# Side-chain replacements in a minibinder against a *Nitrospira* DUF5615 protein

The binder covers a surface of the *Nitrospira* sp. DUF5615 domain-containing protein where a helix lies beside a strand. The target helix presents I40, R41, M44, A45, H47, H48 and L51, and the strand presents L91, R92 and F93, forming a largely hydrophobic patch bordered by arginines.

Target sequence: MRARGIDAHNVYDLRQQGWSDAALLQSSAANGRVFVTHNIRDFMALHHTYLAQGRFHAGIVVTPMRPIGTLLTRLMTLHETTTVEEMSNTLRFL

Starting binder, 66 residues: MKKKKKELFKKAAKILKREFNIDVEGVEEDEEDIEELVEILEELAKSGNSVLGIVAMLLKEVLKEQ

Binder loop residues N21 and D23 pair with the target strand through backbone hydrogen bonds, while the binder's second helix rests against the target helix. All structures and binding effects described here are computed rather than measured.

Each mutant is built on, and compared with, the working design, the best sequence up to that point. Replacements are always in the binder, and target residues are marked as such.

## 1. N21T+I40W

N21T+I40W is predicted to impair binding severely. Binder N21 normally bonds to the backbone of target N89 and L91, and binder I40 nestles against target I40, R41 and M44. The mutant cannot be placed reliably. Tryptophan may be too bulky here, but the replacements' effects cannot be separated.

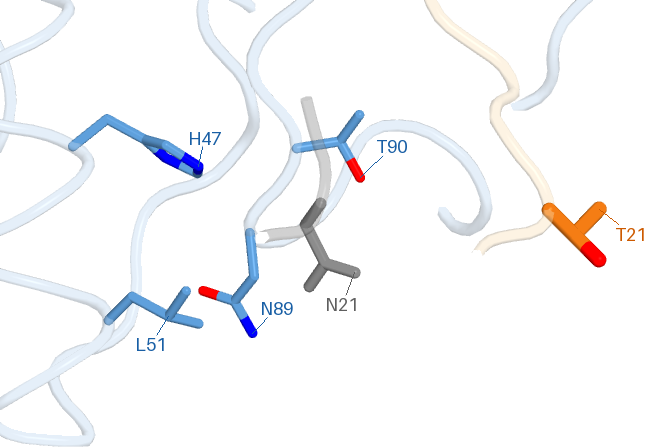
N21T overlaid on the earlier pose near target H47, L51 and N89, with the old side chain gray, the new one orange and target residues blue. Each close-up shows one of several predicted models, with close polar atoms joined by dashes; the description keeps to bonds found in a majority of the models.

## 2. N21R+I22M+E36S+N49T

This mutant leaves predicted binding about the same and is not retained. R21 preserves the strand pairing and adds hydrogen bonds to target H47, S88 and T90. M22 still meets target M44 and H47 but loses target F93, while S36 and T49 give up only marginal contacts. Gains and losses may offset each other.

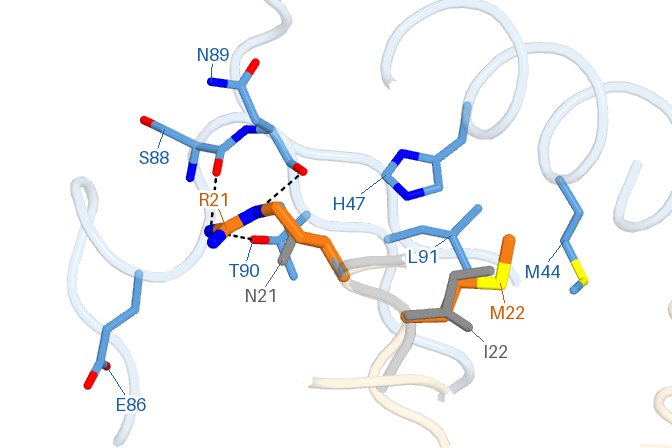
N21R and I22M with target M44, H47, S88, N89, T90 and L91.

## 3. I22K

I22K alone gives a large predicted loss. The loop isoleucine sits among target M44, H47 and F93, and with lysine no dependable binding arrangement emerges. The likely cost is burying a charge in a mostly nonpolar pocket.

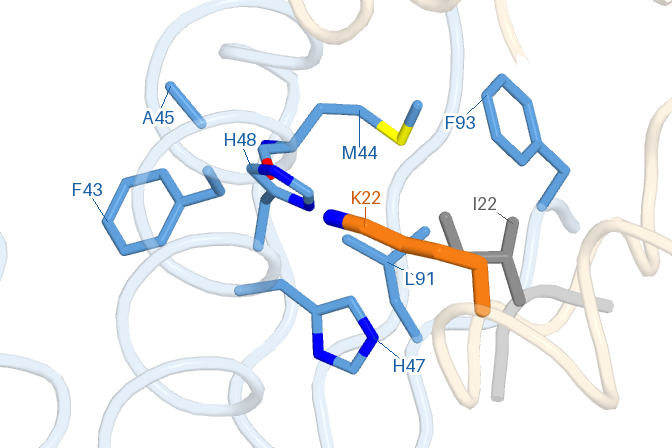
I22K overlaid on the earlier pose among target M44, H47, L91 and F93.

## 4. E19V+N21I

E19V+N21I is predicted to impair binding sharply. E19, in the first helix, only grazes target L51, whereas N21 pairs with target L91. That makes position 21 the likelier cause, although the mutant's placement is too uncertain to confirm this.

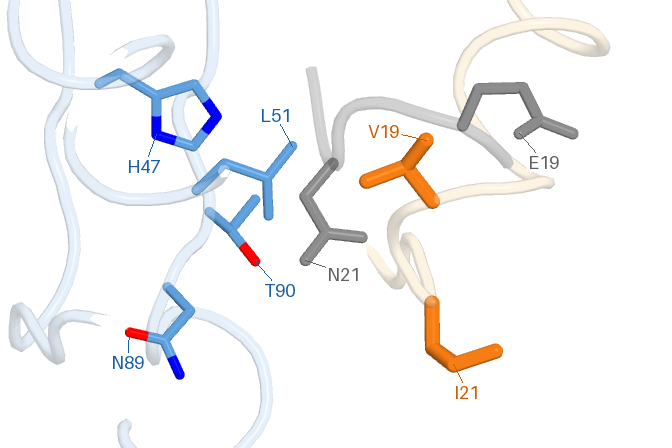
E19V and N21I superimposed on the earlier pose near target H47, L51 and N89.

## 5. I22H

With I22H, the predicted loss is large. Isoleucine's packing against target M44, H47 and F93 gives way to a poorly defined complex. Since lysine also fares badly and methionine is tolerated in mutant 2, the pocket appears to need a nonpolar side chain.

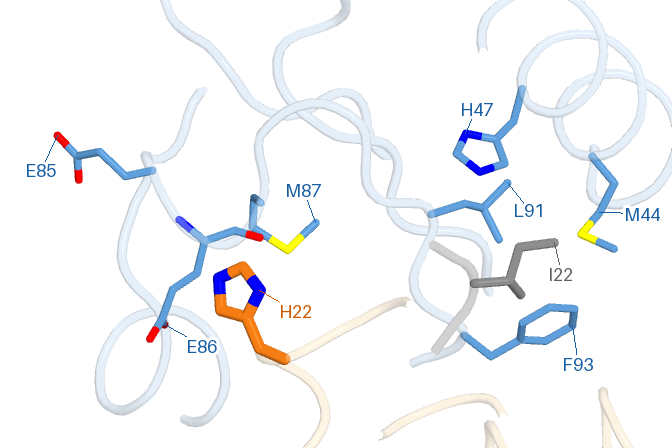
I22H superimposed on the earlier pose near target M44, H47, L91 and F93.

## 6. D33L

D33L is predicted to improve binding and enters the working design. In the second helix, aspartate's salt bridge to target R66 is exchanged for leucine packing against target P64 and F93. Binder I22 also shifts from target M44 to L91, and binder L37 picks up target M44. Covering the proline and phenylalanine rings is apparently worth more here than the charge pair.

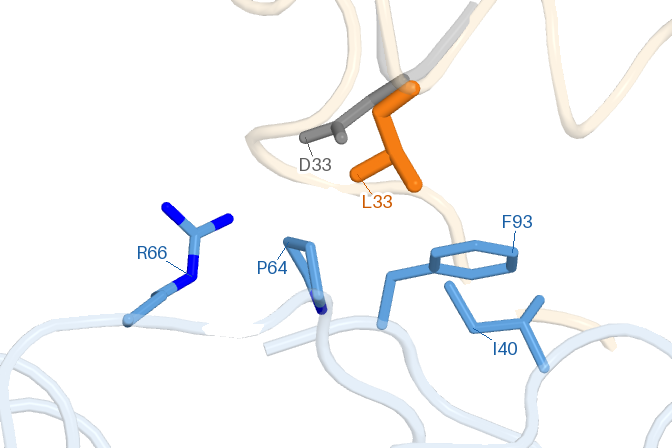
D33L with target I40, P64, R66 and F93.

## 7. F20W+L33F+E36G+L52E

Together these replacements bring a large predicted loss. Beforehand, F20 lies against target H48 and L51, and L33 against target P64 and F93, while E36 and L52 are peripheral. The mutant has no reliable pose, so the cause is unresolved. Larger rings could crowd the interface, glycine could weaken the second helix, and glutamate could unsettle the third.

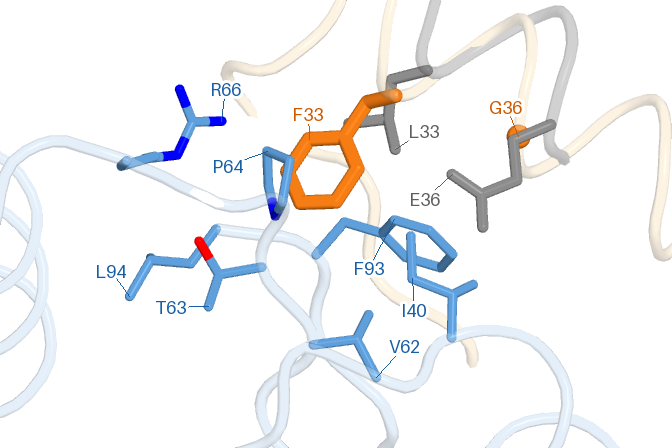
L33F and E36G with target I40, P64, R66 and F93.

## 8. E43V

E43V is essentially neutral for predicted binding and is not kept. Glutamate in the second helix forms a salt bridge with target R41, which valine scarcely reaches. The bridge seems to contribute little, as is common when water competes for both charges.

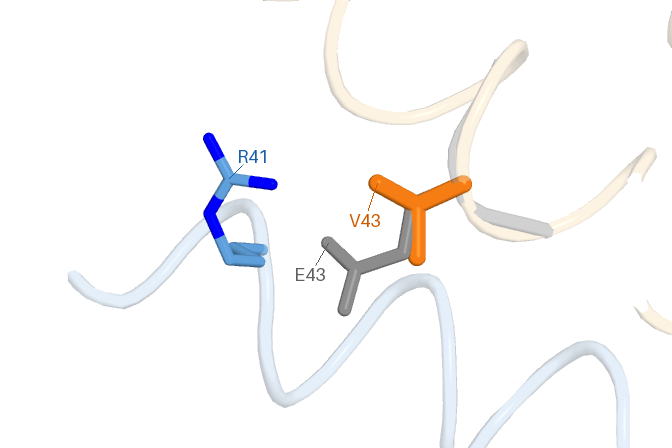
E43V beside target R41.

## 9. E19W+N21Q+I40E+L44M

This combination is predicted to impair binding greatly. W19 finds no stable partner, Q21 maintains the strand pairing, and M44 of the binder meets target M44 and H48 instead of A45. E40 adds a salt bridge to target R41, but puts a carboxylate against target I40 and M44, where isoleucine lay. That mismatch may contribute, as may binder I22 losing contact with target H47 and L91.

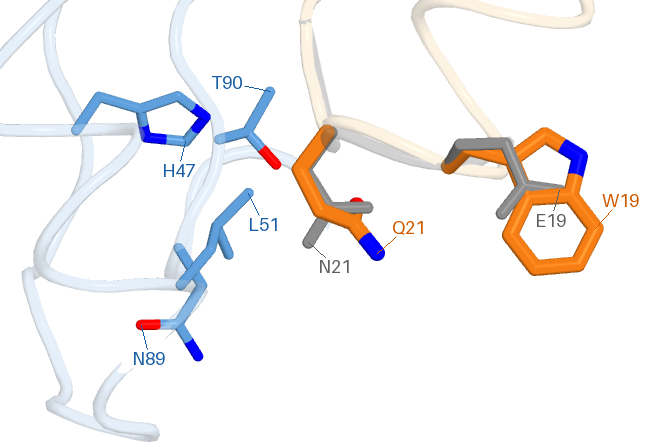
E19W and N21Q with target H47, L51, N89 and T90.

## 10. E39W

Predicted binding changes little with E39W, and the working design stands. Tryptophan in the second helix leans on target R41 in place of glutamate's salt bridge, and the bridge from binder E43 also disappears. Charge pairing with this arginine again looks dispensable.

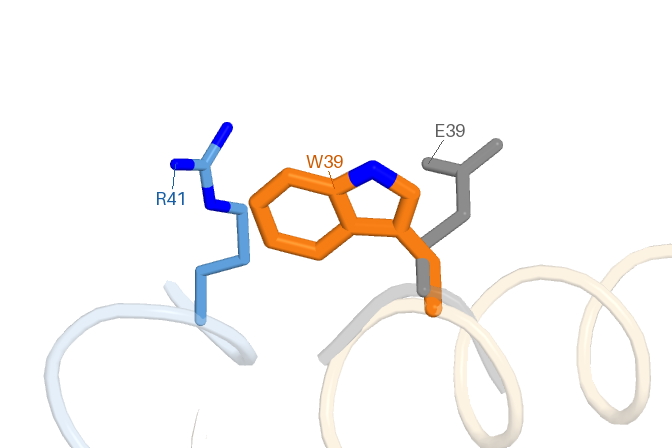
E39W beside target R41.

## 11. N21T+V27F

A large predicted loss follows N21T+V27F. T21 retains the bonds to target N89 and L91 and adds bonds to target H47. In the same loop, F27 keeps valine's contact with target F93 and extends to target L94. Elsewhere, binder L33 leaves target P64, and binder E25 loses a salt bridge to target R92. These modest shifts do not readily explain so large an effect.

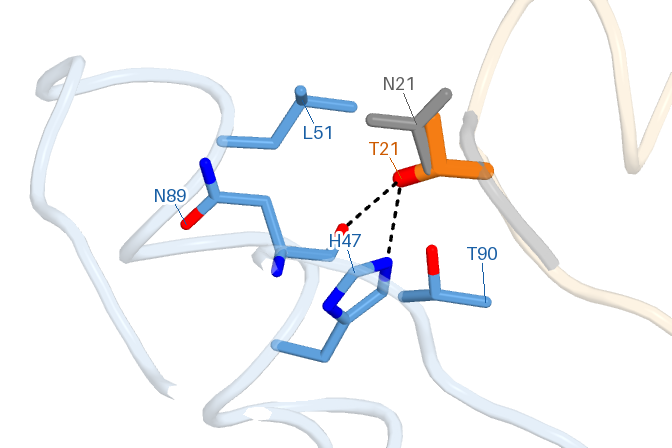
N21T with target H47, L51, N89 and T90.

## 12. D30E+N49D

D30E+N49D yields a predicted gain, and both loop replacements are carried forward. Where D30 only brushes target R66, E30 forms salt bridges with target R66 and R74. D49 turns a faint contact with target H48 into a hydrogen bond, although binder F20 slips off target L51. Carboxylates suit these arginine and histidine partners, and either replacement or both may be responsible.

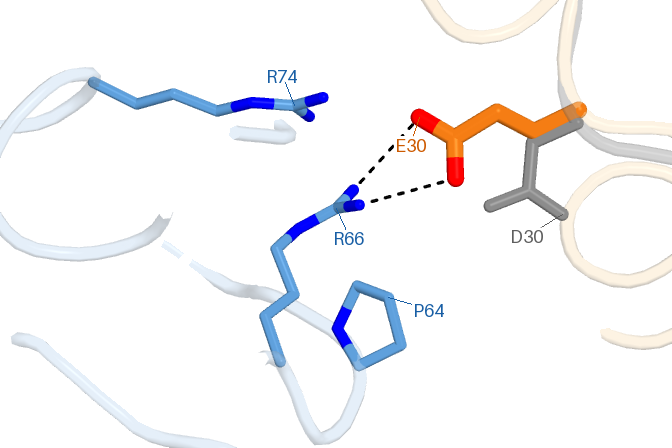
D30E with target P64, R66 and R74.

## 13. K4R+E19R+L37A+L58K

This mutant is predicted to improve binding and becomes the working design. Of the replaced positions, only 37 touches the target consistently: leucine contacts target M44 and F93, and alanine just the latter. Binder I22 and L41 now reach target M44, suggesting that the smaller residue lets its neighbours settle closer. The other replacements add positive charge away from the interface and could act indirectly, so L37A cannot take sole credit.

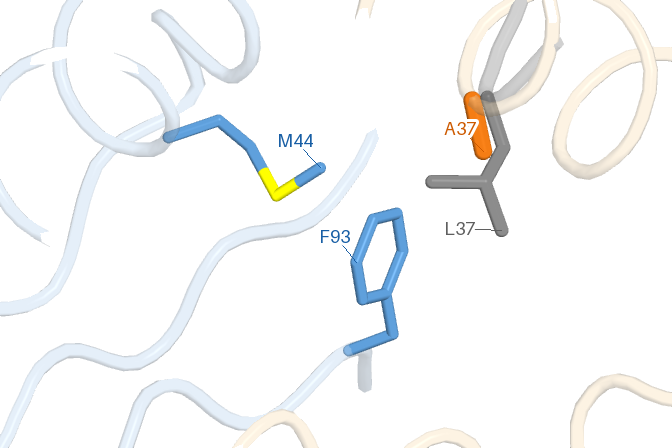
L37A with target M44 and F93.

## 14. I40D+L44F

For I40D+L44F, the predicted loss is large. D40 gains a salt bridge to target R41 but lacks isoleucine's contact with target I40. F44 covers target M44 and A45 as leucine does, yet binder D49 and L52 lose their interactions with target H48. A charge on the hydrophobic patch and displacement by the larger ring are both plausible causes.

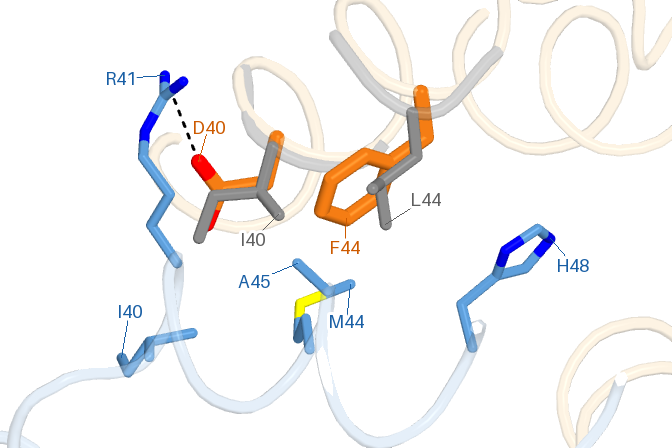
Binder I40D and L44F with target I40, R41, M44, A45 and H48.

## 15. F20H+V24P+E30D+E36I

These replacements are predicted to impair binding substantially. H20 trades packing on target H48 for a hydrogen bond, and P24 loses most of valine's contact with target F93. Neighbouring binder D23 also loses its backbone bond to target F93, so proline may distort the strand pairing. New packing of I36 against target I40, P64 and F93 does not compensate. D30 still bridges target R66 and R74, showing that glutamate's length is not essential for those contacts.

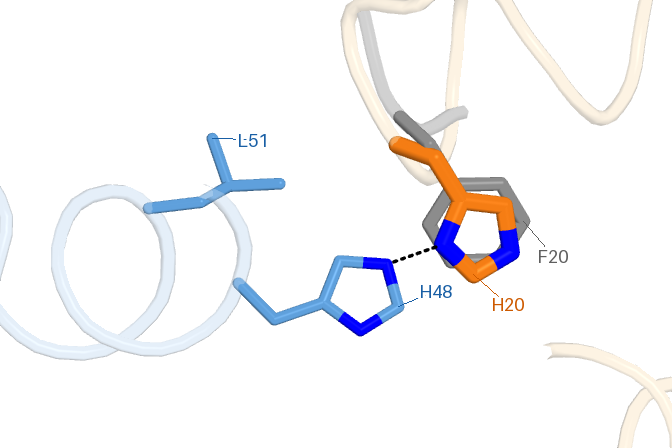
F20H with target H48 and L51.

## 16. F20V+N21S

F20V+N21S produces a large predicted loss. In the working design, F20 rests on target H48, and N21 bonds to target H47, N89 and L91. The mutant has no convincing placement. Smaller side chains may support this end of the loop less well, though neither replacement is tested alone.

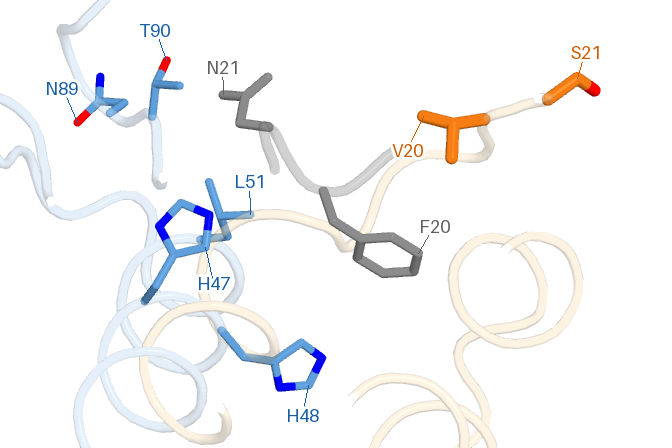
F20V and N21S overlaid on the earlier pose near target H47, H48, L51 and N89.

## The final design and the target's preferences

The best design is mutant 13, which carries K4R+E19R+D30E+D33L+L37A+N49D+L58K and shows a large predicted gain over the start, with a confidently modelled interface.

Final sequence: MKKRKKELFKKAAKILKRRFNIDVEGVEEEEELIEEAVEILEELAKSGDSVLGIVAMKLKEVLKEQ

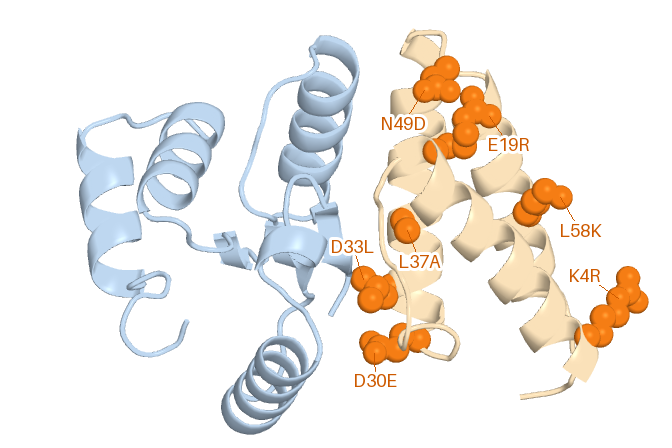
The whole final complex, with the target pale blue, the binder pale orange and side chains that differ from the start as orange spheres.

The predictions favor a binder loop whose residues 21 and 23 pair with the backbone of target L91 and F93, with a nonpolar side chain, such as isoleucine, at 22. They also favor leucine over aspartate at 33, against target P64 and F93. Binder F20, V24, V27, I40, L41 and L44 complete the hydrophobic surface. Combined replacements give more tentative support to a small residue at 37 and to acidic residues at 30, facing target R66 and R74, and at 49, facing target H48. Positions 39 and 43 can each give up their charge.

The clearest predicted liability is lysine or histidine at 22. Acidic or very bulky residues at 40, proline at 24, replacements of F20 and most replacements of N21 also accompany large predicted losses, though always alongside other changes. Overall, the predictions favor preserving the strand pairing and hydrophobic centre while placing complementary charges around the rim.